The target was the Stress responsive A/B Barrel Domain protein from Planctomycetota, possibly a single domain of a longer chain. The binding site lay mainly along a helical stretch near its C-terminus, and the binder was a nanobody. All structures and binding effects described here came from computation, and none was measured in a laboratory.

Target sequence: MAVEHIVWVKFNDGVSEEKKAELVDGLKGLESKVPGIERFTIGKNFTDRAKGFGLGFVVTLESKEALKVYAEHPEHVKVAVELKANAELMAMDYEF

Starting nanobody: EVQLVESGGGLVQAGGSLRLSCVASGITVGTALLAWYRQPPGNERDWVATIYKENLIYADSVKGRFTVSRDNAKNTLYLQMNSLEPEDTATYYCWDVNNDIWGQGTLVTVSS

The two are predicted to dock like this:
Amino acid sequence: MAVEHIVWVKFNDGVSEEKKAELVDGLKGLESKVPGIERFTIGKNFTDRAKGFGLGFVVTLESKEALKVYAEHPEHVKVAVELKANAELMAMDYEF
Amino acid sequence: EVQLVESGGGLVQAGGSLRLSCVASGITVGTALLAWYRQPPGNERDWVATIYKENLIYADSVKGRFTVSRDNAKNTLYLQMNSLEPEDTATYYCWDVNNDIWGQGTLVTVSS
């Protein structure tokens, strides 16, 4: 069963636009660096129902096993650590 | 409760070396997702290195000069800093990423 990994991002106050762009580019780069990603999308929130979370991304993974590989992959860990240092995150995972 | 205590900072001349320690309690250093960050005076915190299981990842600015290691018996994370330059002057922090716990930091000053 495939997995949707959904992340909402609220950058901390004072994070520069350059740092935000770096982090977004790092996230986009994961699609080519981490095995098992079937689809990756990322975009700015454009409605007022996200409680201040301004960026979202979705990683479609081929299985729960692929999610574990993704979570522990050094390239993902590098980006995820920096993202968490600069933002509040929410995440949800479901099978389909 | 998770607690991290950094030590080993100090004043060192350019070209010198220092080894920082981060003593952990409430987690197991061998399995935790841990990172070193530094905050230069008047600047934002910058990522230095991350360790997770067997994976060691370094910022380009420190690669080849800094080495992360750990001692599981002492539940301690280390940052060995070689070939230090004045630009390395900062307060150094260890961070337990998943629990979102920072140490209090240890100051490293590199003089020219």

Numbering runs sequentially along each chain, without an antibody scheme. At the start, the binder's Leu33, Tyr37, Trp95 and Val97 gathered around the target's Val81, while its Trp47 and CDR2 loop covered the stretch from Glu72 to Glu82. Each variant was compared with the parent sequence, meaning the best design up to that point.

With leucine 33 to tyrosine and isoleucine 57 to valine introduced, predicted affinity fell sharply. In the parent, Leu33 of CDR1 had rested on the target's Val81, and Ile57 of CDR2 on Pro74, Val77 and Lys78. Tyrosine added bulk and a hydroxyl, while valine removed a carbon. The variant could not be placed reliably on the target, and neither replacement could be singled out.

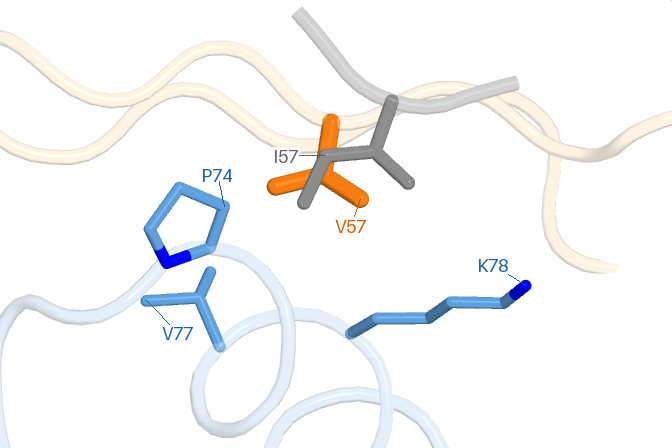
Isoleucine 57 to valine beside Pro74, Val77 and Lys78, with the old side chain gray, the new one orange and target residues blue. Each close-up shows one of several predicted models, with close polar atoms joined by dashes; a bond that most other predictions lack is treated as absent in the text.

The model estimated that asparagine 55 to serine, together with valine 97 to isoleucine, greatly diminished binding. Asn55 in CDR2 had touched the target's Pro74, and Val97 in CDR3 had lain against Val81 and Lys84. Both replacements were conservative, yet no dependable binding pose emerged, and the original contacts offered no clear explanation.

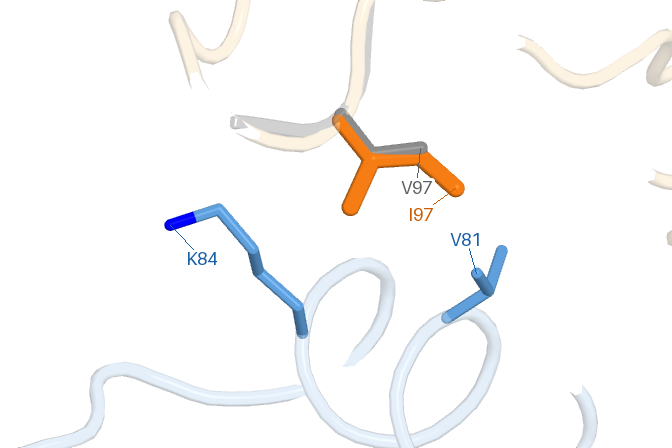
Valine 97 to isoleucine near the target's Val81 and Lys84, overlaid on the parent's pose.

Leucine 33 to phenylalanine with threonine 50 to tryptophan was expected to weaken the complex severely. Thr50 in CDR2 had only grazed the target's Val77 and Val81, so there was conceivably room to fill. Two aromatic side chains converging on Val81 may have been too much, although the variant's position was too uncertain to confirm crowding.

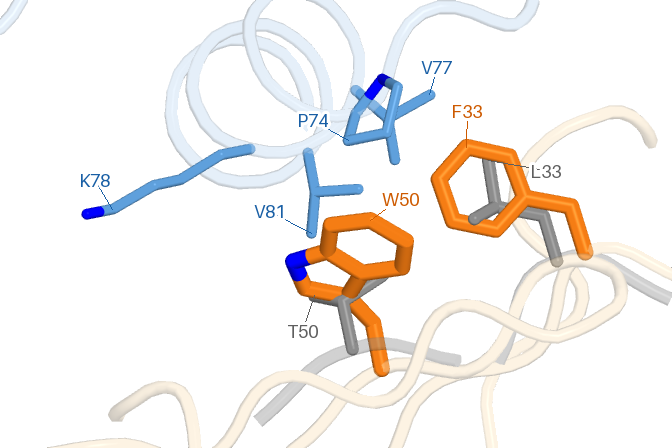
Threonine 50 to tryptophan and leucine 33 to phenylalanine, with the target's Pro74, Val77, Lys78 and Val81.

The binder was next altered by tryptophan 95 to valine alone, and its modelled grip loosened drastically. Trp95 in CDR3 had spanned the target's Val81, Lys84 and Ala85. With valine, no convincing complex formed. A small branched side chain presumably could not replace the broad surface that the ring laid against the helix.

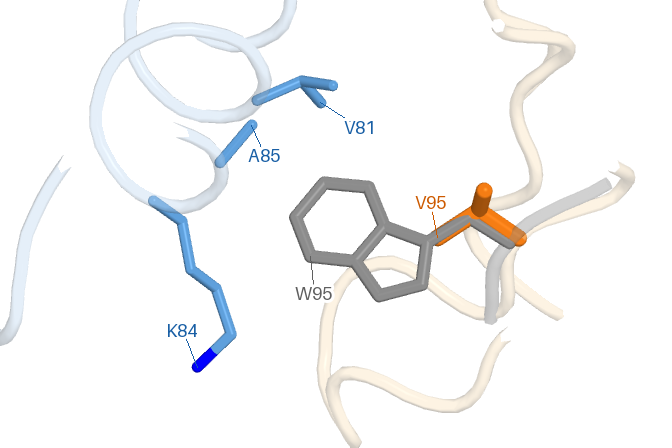
Tryptophan 95 to valine near the target's Val81, Lys84 and Ala85, overlaid on the parent's pose.

The variant carrying threonine 50 to methionine and tryptophan 95 to tyrosine performed far worse than the parent in the predictions, and its placement was unreliable. Tyrosine kept a ring at 95 but may have brought a hydroxyl into the largely nonpolar contact around the target's Ala85. The long methionine near Val77 and Val81 could equally have been responsible.

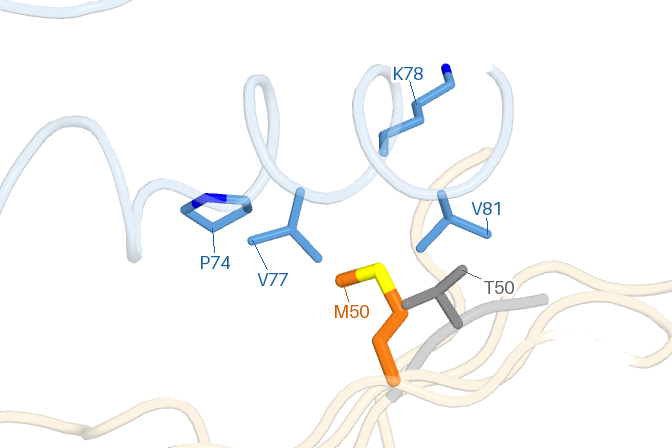
Threonine 50 to methionine, with the target's Pro74, Val77, Lys78 and Val81.

With threonine 50 to tyrosine and tryptophan 95 to methionine, computed affinity dropped steeply. This put a large ring where threonine had skimmed the target's Val77 and Val81, and a flexible chain where tryptophan had covered Val81, Lys84 and Ala85. Either could have spoiled the fit, and there was no trustworthy pose to inspect.

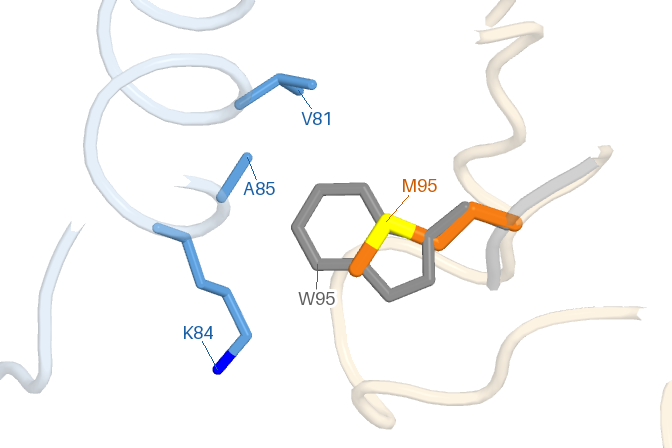
Tryptophan 95 to methionine near the target's Val81, Lys84 and Ala85, overlaid on the parent's pose.

By the model's estimate, asparagine 55 to glutamate plus isoleucine 57 to leucine diminished binding. Both positions had contacted the target's Pro74, with Ile57 also reaching Val77 and Lys78. The new negative charge might have been repelled by the target's Glu72, or leucine's different branching might have fitted less well. The binding geometry was uncertain, so both ideas remained guesses.

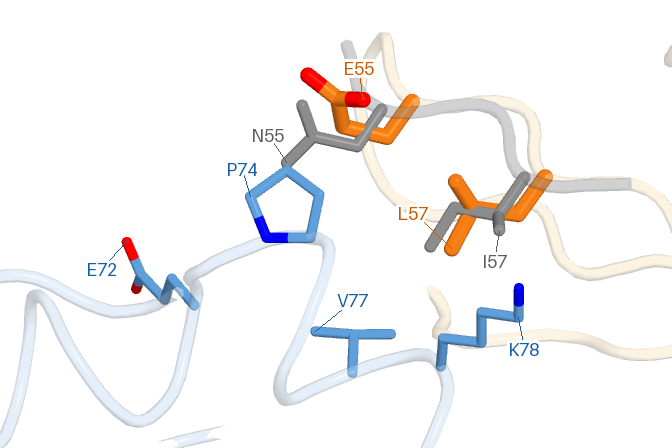
Isoleucine 57 to leucine and asparagine 55 to glutamate, with the target's Glu72, Pro74, Val77 and Lys78.

Threonine 50 to isoleucine with tyrosine 52 to phenylalanine was expected to strengthen the complex. Where threonine had scarcely made contact, Ile50 settled against the target's Lys78 and Val81. Phe52, also in CDR2, kept the contact with Glu72 and added Val77. Each replacement removed a hydroxyl, which plausibly suited the valines and the hydrocarbon stem of the lysine.

There were apparent costs: the binder's Asn55 left Pro74, its Ile57 left Val77, and its Asp46 came near the like-charged Glu82. Both replacements were carried into the new parent sequence.

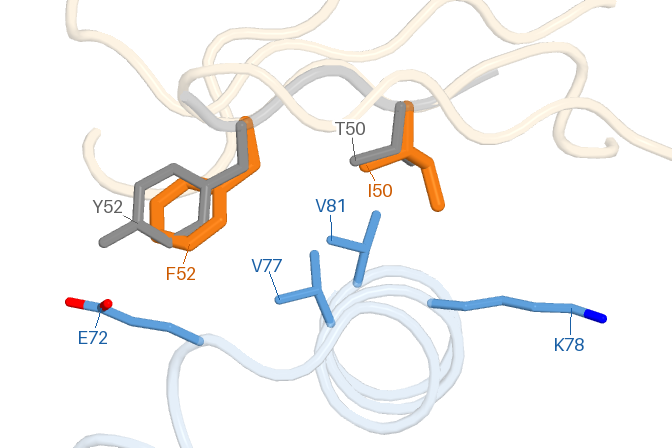
Tyrosine 52 to phenylalanine and threonine 50 to isoleucine, with the target's Glu72, Val77, Lys78 and Val81.

Changing only tryptophan 95 to phenylalanine tightened the binder's predicted grip. The smaller ring gave up the target's Val81 but held Lys84 and Ala85, and the framework residue Trp102 gained a contact with Ala85. Phenylalanine seemingly retained enough flat, nonpolar surface while letting its neighbor approach the helix. This variant became the parent.

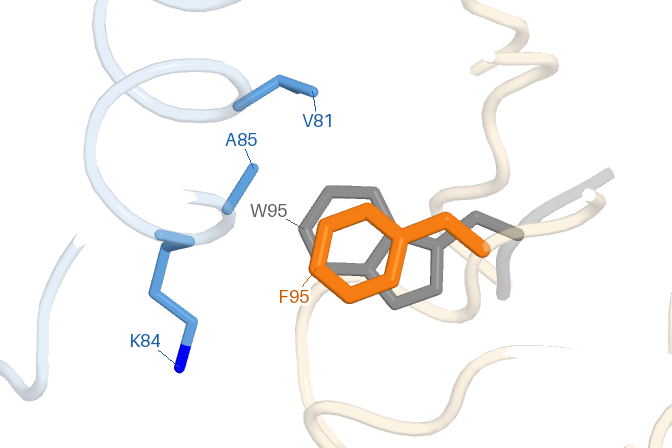
Tryptophan 95 to phenylalanine, with the target's Val81, Lys84 and Ala85.

The form combining leucine 33 to phenylalanine with phenylalanine 95 to tryptophan was predicted to bind less well than the parent. Phe33 reached the target's Val77 as well as Val81, and Trp95 regained Val81. The binder's Lys53 also pressed against Glu72, and its Asn55 hydrogen bonded to that residue's backbone.

However, the binder's Val97 lost Val81 and its Trp102 lost Ala85, suggesting that the larger rings displaced useful neighbors. That agreed with the previous result at 95, but left the separate effect of Phe33 unknown.

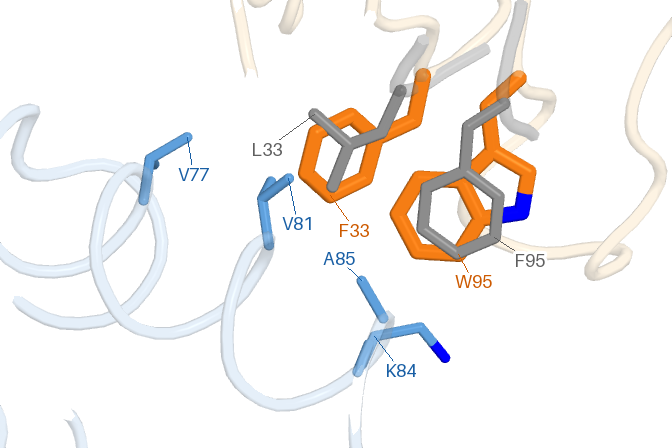
Phenylalanine 95 to tryptophan and leucine 33 to phenylalanine, with the target's Val77, Val81, Lys84 and Ala85.

Once phenylalanine 95 to valine and valine 97 to leucine were introduced, modelled affinity fell a long way. These CDR3 residues had together covered the target's Val81, Lys84 and Ala85, and the variant found no credible pose. Valine at 95 had already fared badly alone, so losing the ring was a likely cause, and Leu97 could not be judged separately.

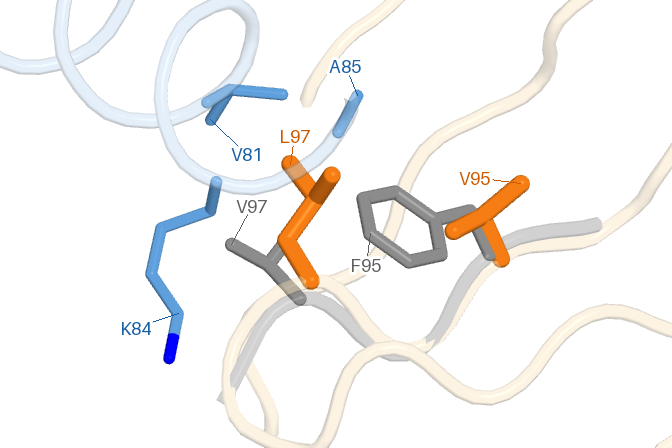
Valine 97 to leucine and phenylalanine 95 to valine near the target's Val81, Lys84 and Ala85, overlaid on the parent's pose.

The calculations indicated that lysine 53 to tyrosine with phenylalanine 95 to leucine cut binding substantially. The first removed the CDR2 charge that had formed a salt bridge with the target's Glu72, and the second removed the ring beside Lys84 and Ala85. Either loss might have accounted for the result, and the complex was too poorly defined to say more.

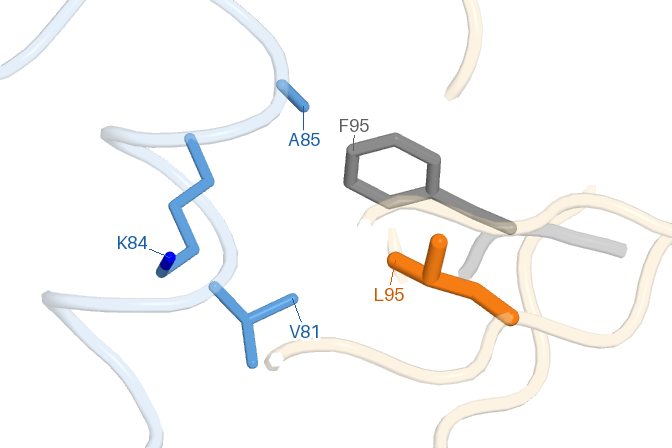
Phenylalanine 95 to leucine, with the target's Val81, Lys84 and Ala85.

Leucine 33 to methionine with isoleucine 50 to phenylalanine was expected to leave the complex much weaker. Both parent residues had leaned on the target's Val81, and Ile50 on Lys78 too. No reliable pose was obtained. Every variant with a ring at 50 had now done poorly, hinting at limited space, though each had carried a second replacement.

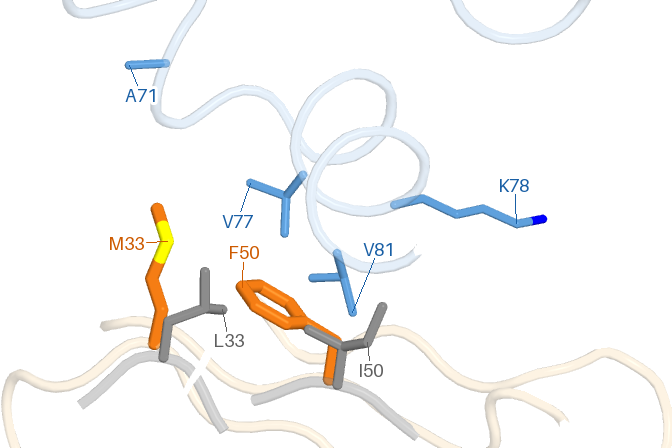
Isoleucine 50 to phenylalanine and leucine 33 to methionine, with the target's Ala71, Val77, Lys78 and Val81.

The binder was then altered by phenylalanine 52 to tyrosine and aspartate 100 to arginine, and its computed grip tightened. Asp100 in CDR3 had hardly touched the target's Lys84. Arg100 lay against Lys84 and Glu88 and hydrogen bonded to Asn12 and to the backbone of Lys84 and Ala87. Its length and multiple hydrogen bond donors appeared well suited to the end of the helix. The binder's Asn98 also gained a hydrogen bond to Lys84.

Meanwhile, the restored Tyr52 lost Val77 and only brushed Glu72, and the binder's Tyr37 stopped packing against Glu82. The contacts thus pointed to arginine as the source of the gain, although it was never tested alone. Both replacements entered the parent sequence.

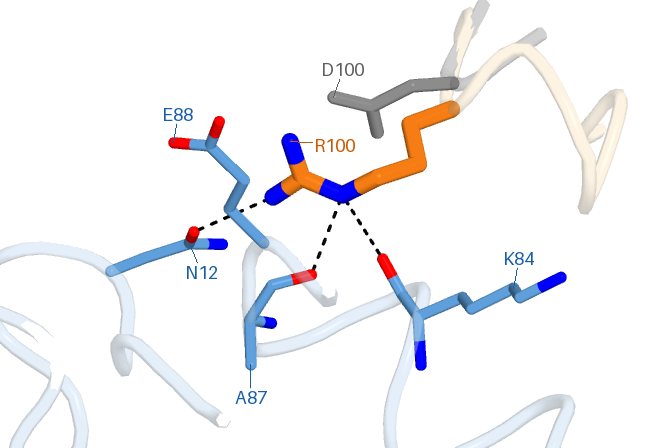
Aspartate 100 to arginine, with the target's Asn12, Lys84, Ala87 and Glu88.

The alanine 35 to serine form performed about on a par with the parent in the model. Either side chain at this CDR1 position made only glancing contact with the target's Val81, so the added hydroxyl apparently had little to gain or disturb. The parent kept its alanine.

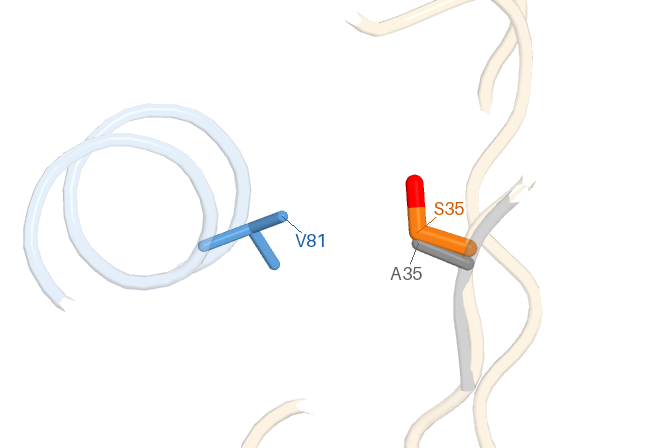
Alanine 35 to serine beside the target's Val81.

With leucine 33 to valine and valine 97 to tyrosine introduced, predicted affinity fell markedly. The shorter Val33 only skimmed the target's Val77 and Val81, whereas Tyr97 kept Val81 and Lys84 and added Ala80. Elsewhere, the binder's Ile57 lost Pro74 and Val77, and its Asn98 lost the hydrogen bond to Lys84. Thinner packing at 33, a shift caused by the bulky tyrosine, or both may have been responsible.

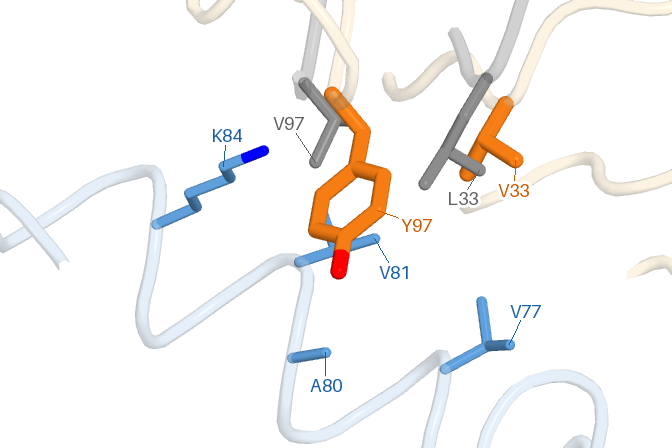
Valine 97 to tyrosine and leucine 33 to valine, with the target's Val77, Ala80, Val81 and Lys84.

The best design overall differed from the start by threonine 50 to isoleucine, tryptophan 95 to phenylalanine and aspartate 100 to arginine, with position 52 back at tyrosine. It was predicted to bind far better than the starting nanobody, although confidence in its interface was only moderate.

Final nanobody: EVQLVESGGGLVQAGGSLRLSCVASGITVGTALLAWYRQPPGNERDWVAIIYKENLIYADSVKGRFTVSRDNAKNTLYLQMNSLEPEDTATYYCFDVNNRIWGQGTLVTVSS

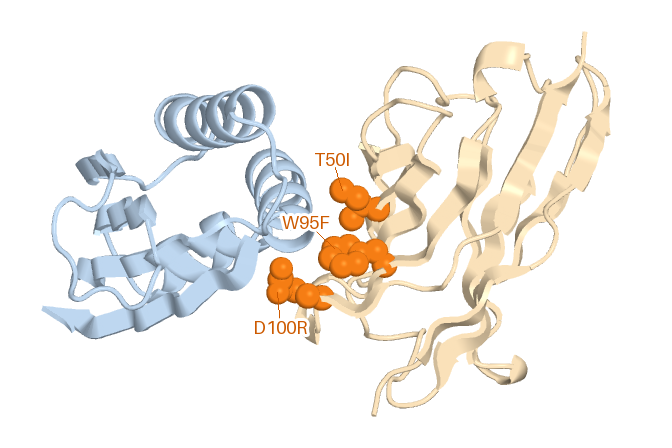
The final complex, with the target pale blue, the binder pale orange and side chains that differ from the start as orange spheres.

Taken together, the predictions favored closely fitted nonpolar side chains around the target's Val81, supplied by the binder's Leu33, Ile50 and Val97, with Ile57 covering Pro74, Val77 and Lys78. Beside Lys84 and Ala85 they favored phenylalanine at 95, supported by Trp102. Framework residues mattered in the modelled interface too, with Trp47 against Lys78 and Glu82, and Tyr37 against Val81 and Ala85 while hydrogen bonding to Glu82.

At the rim, the favored design used polar side chains: Arg100 reaching the target's Asn12 and exposed backbone, Asn98 bonding to Lys84, and Glu44 pairing with Ser16 and Lys19. The binder's Asp46 remained near the target's Glu82, a possible repulsion that went untested. The predictions argued against giving up the ring at 95 and, less firmly because those replacements came in pairs, against putting aromatic bulk at 33, 50 or 97 around the target's Val81.